Residue by residue: a minibinder against PtsN from Sebaldella

A histidine sits in the middle of this site, with greasy side chains on one side and charged ones on the other. The target is PtsN, a PTS IIA-like nitrogen-regulatory protein from Sebaldella, and in this protein family that histidine is the one that carries phosphate. All structures and binding effects described here are computed from models, and none has been tested at the bench.

Target sequence: MREIDKDLIFINMNFENKSELFGFIADELKKRNYVTDTYEEAVNKREEKFPTGFQLKNINIAMPHADPVNSRADKLVVLTLEKPVEFQNAEDKGMIGVNIVFGLVFHNRDKHIDYLMRLSNLIQDSGKLEKIKKSVTKDEIYDLLDETFK
Starting binder, 77 residues: MDEDEKRILKLVAALFHIIADQYGDKELVYELAEKLEKKYKGNSKIKKLIKKVLELGDKNGGDFYPDEIIEILKELR

Predicted starting complex, target first:
């Protein structure tokens, strides 16, 4: 099934910190049976050990994820944030304010490489990232992602 | 090296880190390397980065340790 799901796109969200954000993502994934009950703890622990924050040209992102054992589907969660949420930079663990979160849900090993290559193409395109950040409807983001992940 | 090129190199290193950290995904590192070499054909800095990652596996008998890939990412700062 396609990784891009409009129901996993959330616009202009507000969170006090990344732990609250991970709780939201885990709840949305769990109620749809896309992850096991272990996902929230796993993504929090993984992010602490290996932070996923990236400072890009105009937009900072994070790509939180957990080992595939915690997943039942291959999905992408997209959060745009009204105010930045602090994450650690992957390079040096320094604090950065993240604008967009791409929650990566990995399940099928055969699809991991294609998934990552398509995500890479999106993240390298600052114009698309700016469009995502400025989007006011889920349809705008969905259409952009659907074209990128073809 | 300019900032845009640095960002691409950092992203490539992060992709290898994600795959290397996945349990049982050692063979996927080689597949990722092949796809990235094709995508970035003609980019000598990305080719050197990929070679550096693969040399870690050769040194470790085919195992890829995420901490060693993190060190490559730190070197790109």
């Amino acid at each position: 099934m396609r990784e891009i799901d409009k129901d996993l796109i959330f616009i202009n969200m507000n969170f006090e910190n990344k732990s609250e954000l991970f709780g939201f993502i885990a709840d949305e994934l769990k109620k749809r049976n896309y992850v096991t009950d272990t996902y929230e703890e796993a993504v929090n622990k993984r992010e602490e050990k290996f932070p996923t924050g990236f400072q890009l040209k105009n937009i900072n992102i994070a790509m939180p994820h957990a080992d595939p054992v915690n997943s039942r589907a291959d999905k992408l969660v997209v959060l745009t944030l009204e105010k930045p949420v602090e994450f650690q930079n992957a390079e040096d663990k320094g604090m950065i304010g993240v604008n967009i979160v791409f929650g990566l849900v990995f399940h099928n090993r055969d699809k991991h490489i294609d998934y990552l290559m398509r995500l890479s193409n999106l993240i390298q395109d600052s114009g698309k990232l700016e469009k995502i950040k400025k989007s006011v409807t889920k349809d705008e983001i969905y259409d952009l992602l659907d074209e990128t992940f073809k | 090296m300019d900032e845009d090129e640095k960002r691409i190199l950092k992203l490539v290193a992060a992709l290898f880190h994600i795959i290397a950290d996945q349990y049982g995904d050692k063979e996927l590192v080689y597949e990722l390397a092949e796809k990235l070499e094709k995508k970035y054909k003609g980019n000598s800095k990305i080719k050197k980065l990929i070679k550096k990652v693969l040399e870690l596996g050769d040194k470790n008998g085919g195992d890829f340790y995420p901490d060693e890939i993190i060190e490559i990412l730190k070197e790109l700062r």

The histidine is the target's H65. Near it lie F106 and L116, while R46, D67 and P68 form a more polar edge. Further out are an acidic corner, E91 and D92, and a helical surface that includes I113, M117 and N121. The starting binder lays helix 1 across the centre, with I18 against H65, F106 and L116. D21 pairs with R46, and K10 pairs with E91. Helix 2 covers I113 and M117, and helix 4 touches F50, A90 and E91. Each variant below is built on the running best, the design that leads at that moment.

1. What happens when L15Y and I18M in helix 1 are combined with K35R in helix 2? Prediction: the variant is superior by the score to the starting design, and it becomes the running best. L15 touches the target's L116. Y15 keeps that contact, adds M117 and S120, and its side chain hydrogen-bonds to the backbone of L116 and S120. M18 holds the same three neighbours as I18, and R35 keeps K35's salt bridge with D114. Tyrosine's added polar group may help, but the three replacements are not separated.

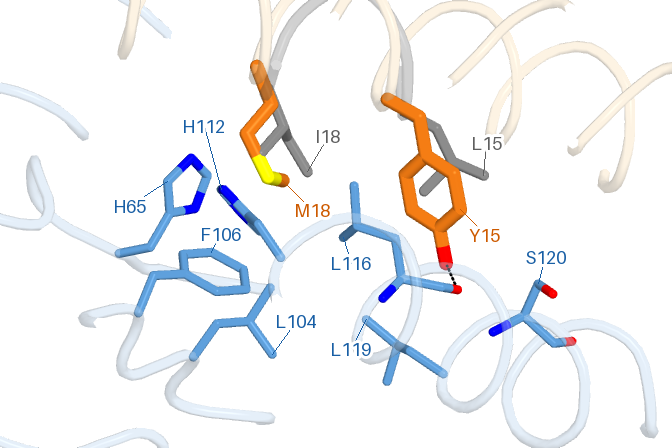
Close-up of L15Y and I18M, with the old side chains in gray, the new ones in orange and target residues including H65, F106, L116 and S120 in blue. Throughout, dashed lines are the polar contacts of just the one model drawn; a bond that most other predictions lack is treated as absent in the text.

2. Does the binder tolerate Y15L in helix 1 together with R35W and Y40F in helix 2? Prediction: it is expected to bind far more weakly, so the running best stays. L15 is left with L116 alone, without the hydrogen bonds to the target's backbone. W35 still touches M117 but gives up I113 and the salt bridge with D114. F40 loses Y40's hydrogen bond to Q124 and hardly meets that residue. All three replacements remove polar or charged groups that had partners, which probably contributes, though their shares are unknown.

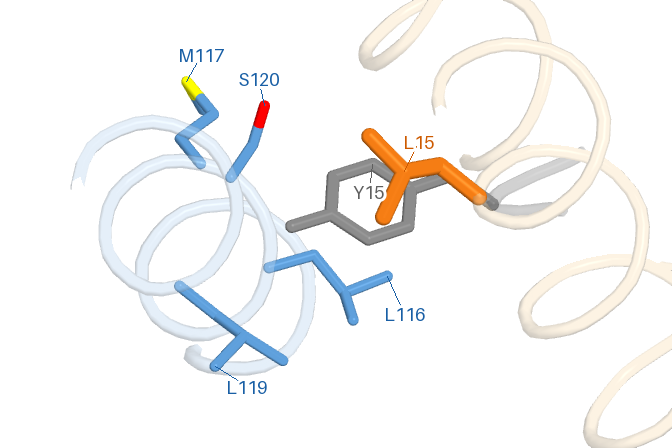
Close-up of Y15L beside the target's L116, M117, L119 and S120.

3. Can L36F in helix 2 and L73V in helix 4 improve the fit? Prediction: the pair comes out behind, by a plain margin, and is not carried forward. F36 still rests on the target's M117, as L36 does. L73 touches A90 and E91, whereas V73 has no lasting contact with the target. Elsewhere, Y15 loses its hydrogen bond to the backbone of L116. Valine's shorter side chain may simply reach less far, but the effect of F36 cannot be separated from it.

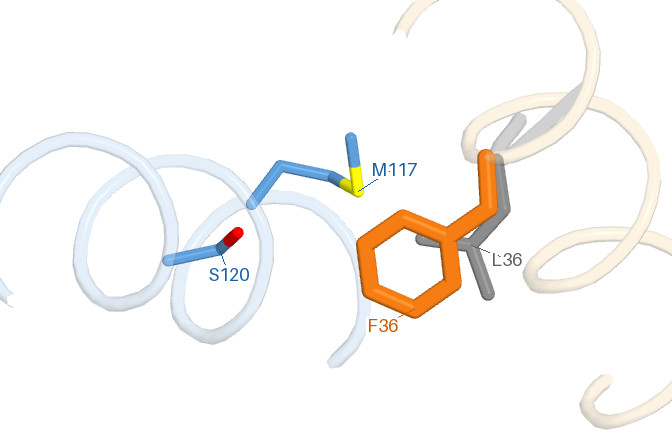
Close-up of L36F with the target's M117 and S120.

4. What if helix 1 takes R7D, K10E and Y23W at once? Prediction: a large loss, and the running best is unchanged. Before the replacements, R7 lies against the target's L56, K10 touches F54 and forms a salt bridge with E91, and Y23 contacts P68, R109 and H112 with a hydrogen bond to H112. The model does not place this variant reliably, so there are no new contacts to interpret. One plausible factor is charge, since an acid at position 10 would no longer attract E91.

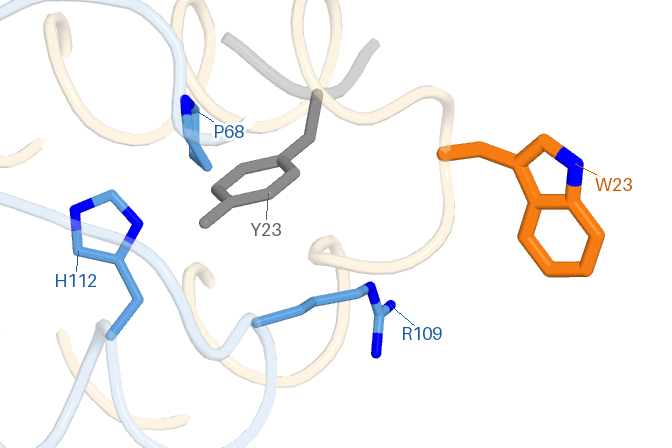
Close-up of Y23W, laid onto the earlier design's pose, near the target's P68, R109 and H112.

5. How does helix 1 respond to I19A and D21H? Prediction: the change is computed to be strongly unfavorable, so neither replacement is kept. I19 had rested on the target's H112 and L116. D21 had paired with R46 and touched F50, despite sitting close to the like-charged D67. Again the model offers no dependable placement, so the new contacts are unknown. Alanine is smaller and histidine lacks aspartate's negative charge. Either could matter, and the variant does not say which.

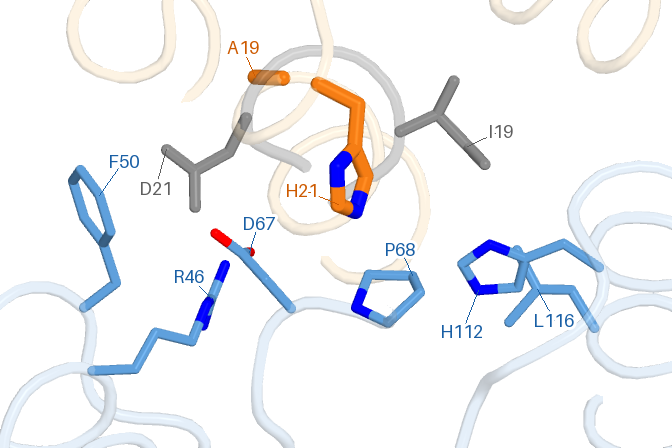
Close-up of I19A and D21H, laid onto the earlier design's pose, with the target's R46, F50, D67, P68, H112 and L116.

6. Would two greasy neighbours in helix 1, D21L and Q22I, suit the centre of the site? Prediction: this variant is far inferior by the score, and the running best stays in place. The binder shifts its pose. L21 touches the target's T52 and F54, and I22 moves from P68 to H65, L104, F106 and L116. The backbone at both positions forms new hydrogen bonds with the target. Even so, D21's salt bridge with R46 and K10's with E91 are gone. Lost charge pairing may outweigh the new greasy contacts.

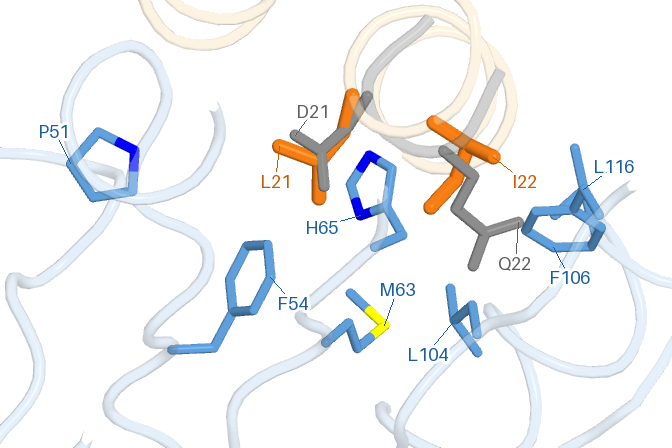
Close-up of D21L and Q22I, with the old binder laid onto the new pose, near target residues including M63, H65, F106 and L116.

7. What do L28F, E31S and L36V do together in helix 2? Prediction: no real change, so the running best is retained. F28 keeps L28's contact with the target's R109 and adds I113. S31 only grazes I113, where E31 had a firmer contact, and V36 similarly loosens its hold on M117. The larger aromatic side chain may offset the two smaller ones, although a level result cannot show that each effect is real.

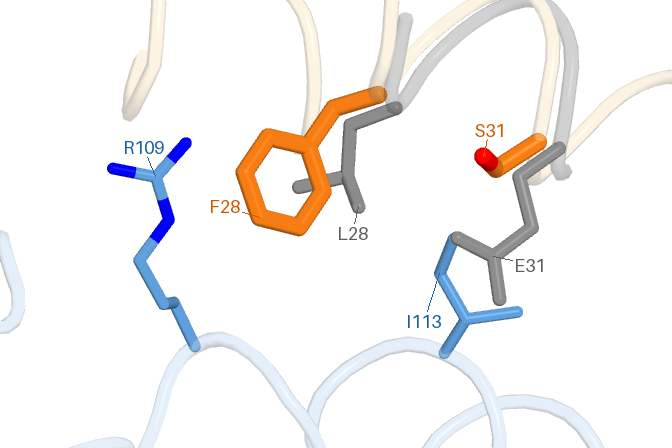
Close-up of L28F and E31S with the target's R109 and I113.

8. Is anything lost with Y23F in helix 1 and R77F at the binder's tail end? Prediction: the variant is expected to bind much more weakly, and it is set aside. F23 still touches the target's P68, R109 and H112, but without Y23's hydrogen bond to H112. F77 only brushes E91, which R77 had contacted more fully. I19 also loses H112. Removing a hydroxyl and a positive charge could both hurt, and this variant does not tell them apart.

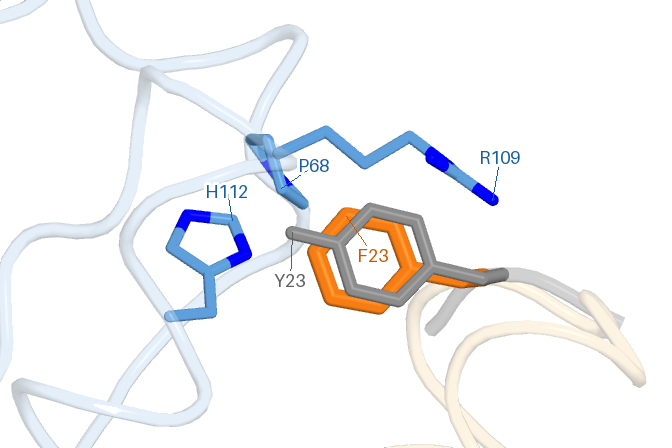
Close-up of Y23F with the target's P68, R109 and H112.

9. What does Q22I do on its own in helix 1? Prediction: it comes out plainly ahead and becomes the running best. Both Q22 and I22 rest on the target's P68, so the listed contact is unchanged. Nearby, K39 gains M117 while Y15 loses it. A greasy side chain probably suits proline better than a polar amide does. Because Q22I is favorable alone, D21L becomes the likelier source of the loss when the two were combined.

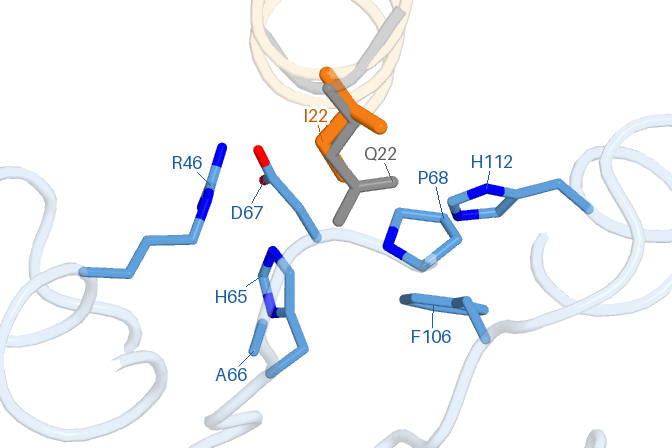
Close-up of Q22I near the target's R46, H65, D67, P68, F106 and H112.

10. Now Y23F returns, this time with E31R in helix 2: does the new partner matter? Prediction: a large loss once more, and the running best holds. F23 keeps the target's P68 and H112 but drops R109 and the hydrogen bond to H112. R31 makes only slight contact with D110 and I113, and L28 also leaves I113. I22 gains H65 and F106, without rescuing the result. The missing hydroxyl is a reasonable suspect, yet E31R may share the blame.

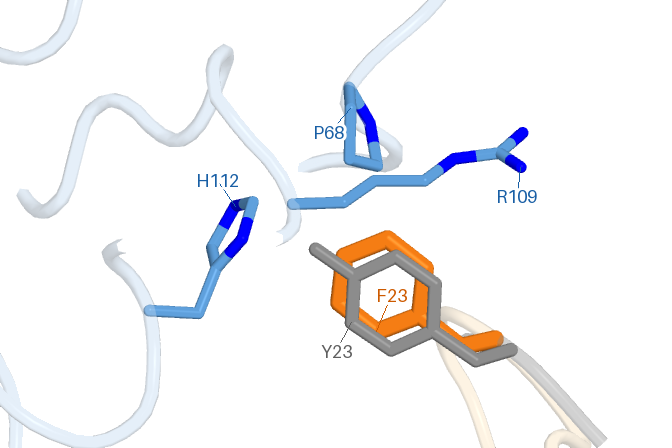
Close-up of Y23F with the target's P68, R109 and H112.

11. Can the binder absorb R7L and M18G in helix 1 plus R77E at the tail? Prediction: it falls far behind, and nothing is carried forward. L7 keeps the target's L56 but leaves K57. M18 had covered H65, F106 and L116, whereas G18 barely meets R46. E77 now sits near E91, a like charge, where R77 had touched both E91 and D92. Glycine has no side chain to cover the greasy centre, a likely but not isolated cause.

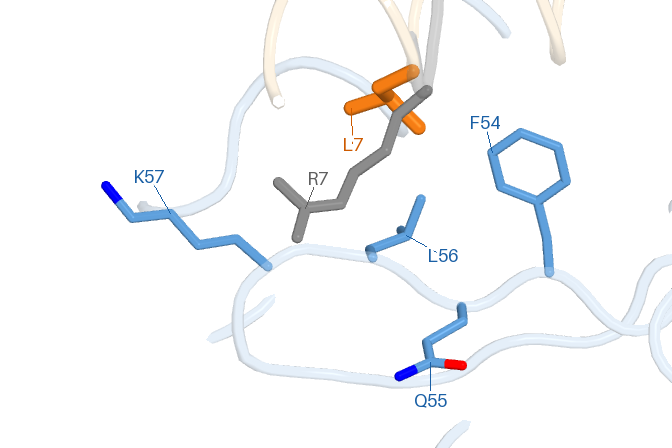
Close-up of R7L with the target's F54, Q55, L56 and K57.

12. What if one greasy residue in helix 1 becomes acidic, through L11D alone? Prediction: this single replacement is computed to be highly unfavorable, so L11 stays. L11 rests on the target's S120 and I123. D11 has only faint contact with N121 and Q124, and the whole pose shifts. R7 then loses L56 and K57, and K10 loses E91, while Y15 gains M117 and N121. A charged side chain probably fits poorly where leucine had met I123.

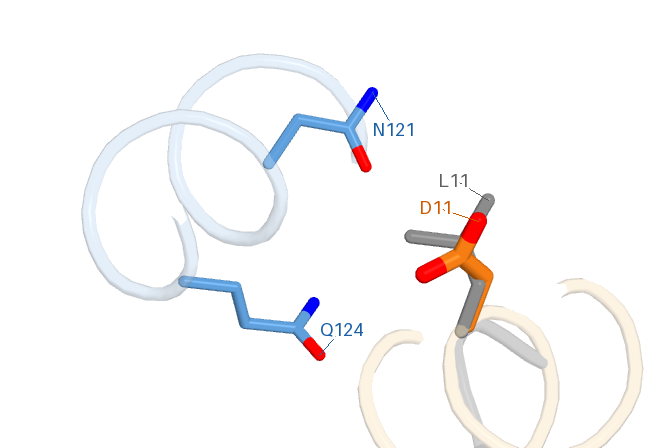
Close-up of L11D, with the old binder laid onto the new pose, near the target's N121 and Q124.

13. Does a much larger side chain help in helix 1, with A14F? Prediction: the score is essentially level, and the running best keeps A14. A14 touches only the target's F54. F14 reaches T52, F54, M63 and A90, and H17 gains a hydrogen bond to R46. The contacts alone do not explain why so much extra surface brings no predicted gain.

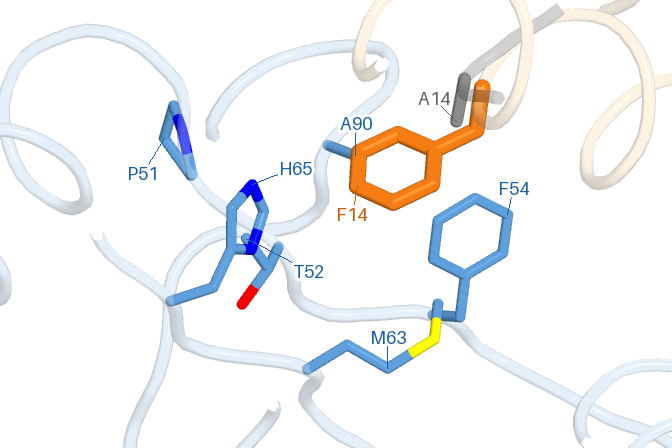
Close-up of A14F with the target's P51, T52, F54, M63, H65 and A90.

14. Is the exact basic residue important at the tail, or will R77K do? Prediction: the two are about equal, so R77 is kept. R77 touches the target's E91 and D92, while K77 touches E91 alone. Y15 picks up M117 as K39 lets it go. Both side chains are positively charged, which probably accounts for the similar result beside this acidic corner.

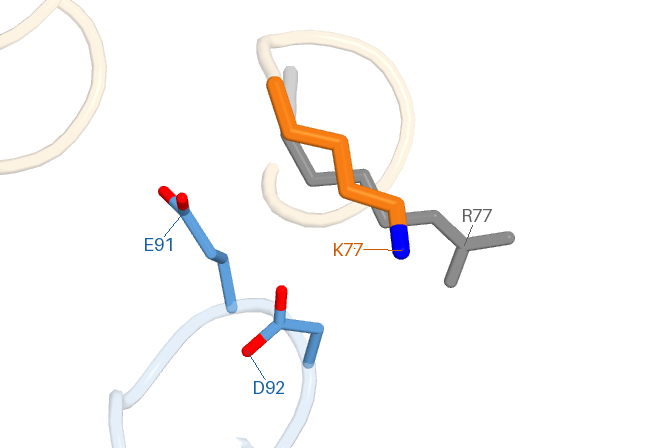
Close-up of R77K with the target's E91 and D92.

15. How do the subtle replacements D21N and I22V fare side by side in helix 1? Prediction: the pair is far inferior by the score and is dropped. N21 still touches the target's R46 and F50, but the salt bridge with R46 is gone. V22 remains on P68. Around them, K10 loses E91, L11 loses S120 and M18 loses F106. Neutral asparagine cannot replace aspartate's charge, a probable factor, though valine's part is unresolved here.

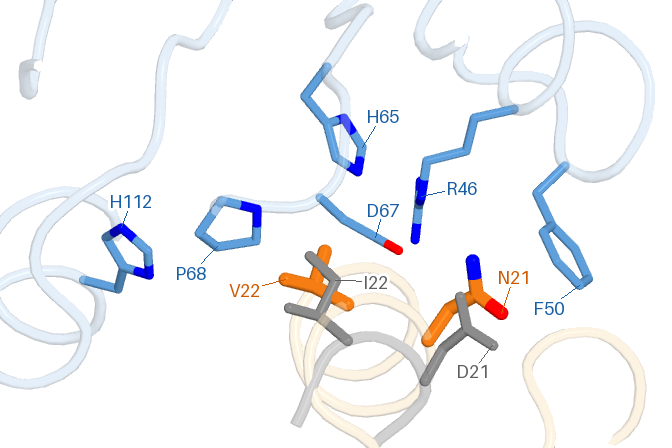
Close-up of D21N and I22V with the target's R46, F50, H65, D67, P68 and H112.

16. What follows from K10N in helix 1 with E31M and K39E in helix 2? Prediction: a large loss, leaving the running best untouched. N10 stays on the target's E91 with a hydrogen bond in place of the salt bridge. M31 keeps I113. E39 keeps M117 but loses K39's hydrogen bond to N121. New salt bridges from K6 to E91 and from E27 to R109 do not make up the difference. Losing positive charge at position 10 may contribute, but the three are untested singly.

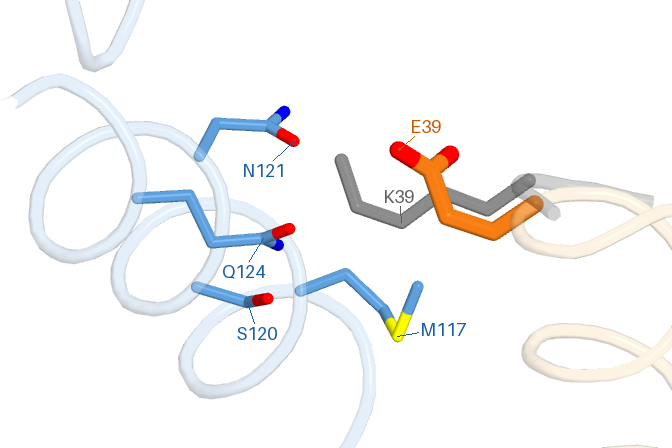
Close-up of K39E with the target's M117, S120, N121 and Q124.

17. Is I22V harmless by itself? Prediction: it is expected to bind more weakly, by a plain margin, so I22 remains. V22 still rests on the target's P68, and M18 and I19 even gain L104 and I113. The contacts therefore explain little, though valine's smaller size may leave P68 less well covered. The loss is smaller than when D21N came along, which suggests that D21N did harm of its own.

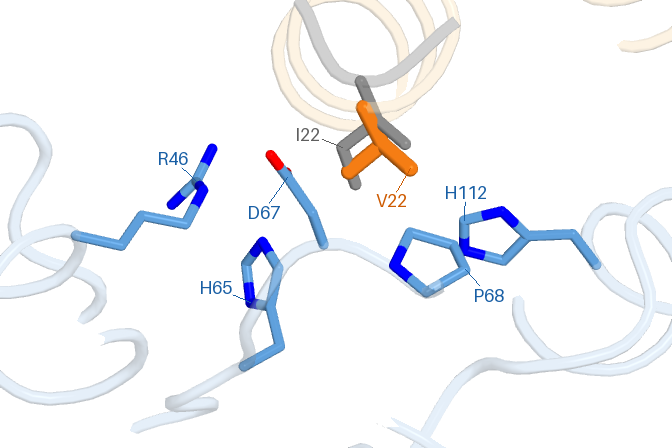
Close-up of I22V with the target's R46, H65, D67, P68 and H112.

18. What happens with D21E in helix 1 and K74Y in helix 4? Prediction: a plain gain, and the variant becomes the running best. E21 keeps D21's salt bridge with the target's R46 and its contact with F50, still close to the like-charged D67. K74 had barely met E91, while Y74 rests against it, and I70 gains F50. Keeping the acid while adding an aromatic contact is a plausible basis, but the two are not separated.

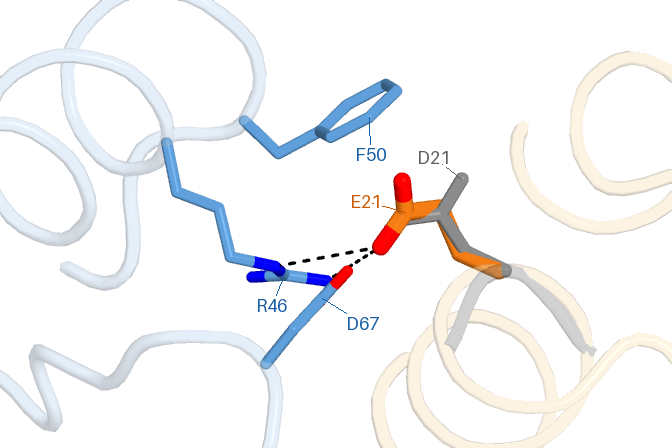
Close-up of D21E with the target's R46, F50 and D67.

This last variant is the overall best, and it is predicted to be far superior to the starting design. It carries L15Y, I18M, D21E, Q22I, K35R and K74Y.

Final binder: MDEDEKRILKLVAAYFHMIAEIYGDKELVYELAERLEKKYKGNSKIKKLIKKVLELGDKNGGDFYPDEIIEILYELR

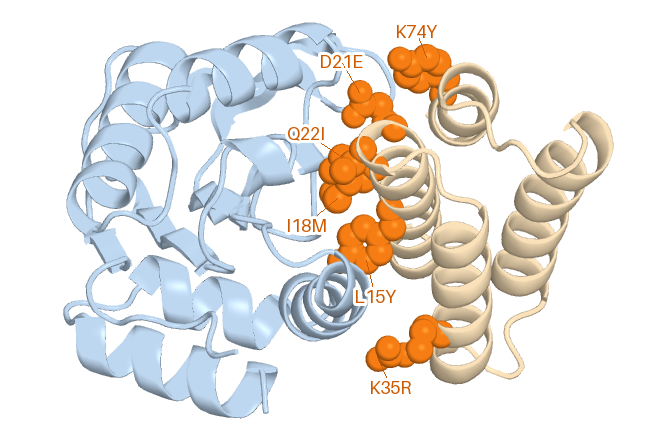
The whole final complex, with the target in pale blue, the binder in pale orange and the side chains that differ from the start as orange spheres.

What this target wants from a binder

The predictions favor a greasy centre in helix 1 with charges matched around it. The clearest evidence comes from single replacements. Position 11 wants a greasy side chain near S120 and I123, and aspartate there is very costly. Position 22 prefers isoleucine against P68, ahead of both glutamine and valine. Position 14 accepts alanine or phenylalanine equally, and position 77 accepts arginine or lysine beside E91 and D92.

Other lessons are probable rather than isolated. Position 21 appears to want an acid to pair with R46: aspartate and glutamate both serve in leading designs, while histidine, leucine and asparagine appear only in large losses. Tyrosine looks valuable at position 23, where it bonds to H112, since phenylalanine twice and tryptophan once came with large losses. Tyrosine at 15 and a basic residue at 35, facing D114, also belong to the favored designs. Position 18 should offer a sizeable greasy side chain to H65, F106 and L116. Lysine at 10 suits E91, and tyrosine at 74 can add contact there. Helix 2 seems more forgiving at 28, 31 and 36, at least for the combination that came out level.

What to avoid, on these predictions, is an acid at position 11, and probably acids facing E91, loss of the negative charge opposite R46, and a bare glycine over the greasy centre. More contacts are not a reliable guide by themselves: the larger side chain at 14 gained several without a predicted benefit.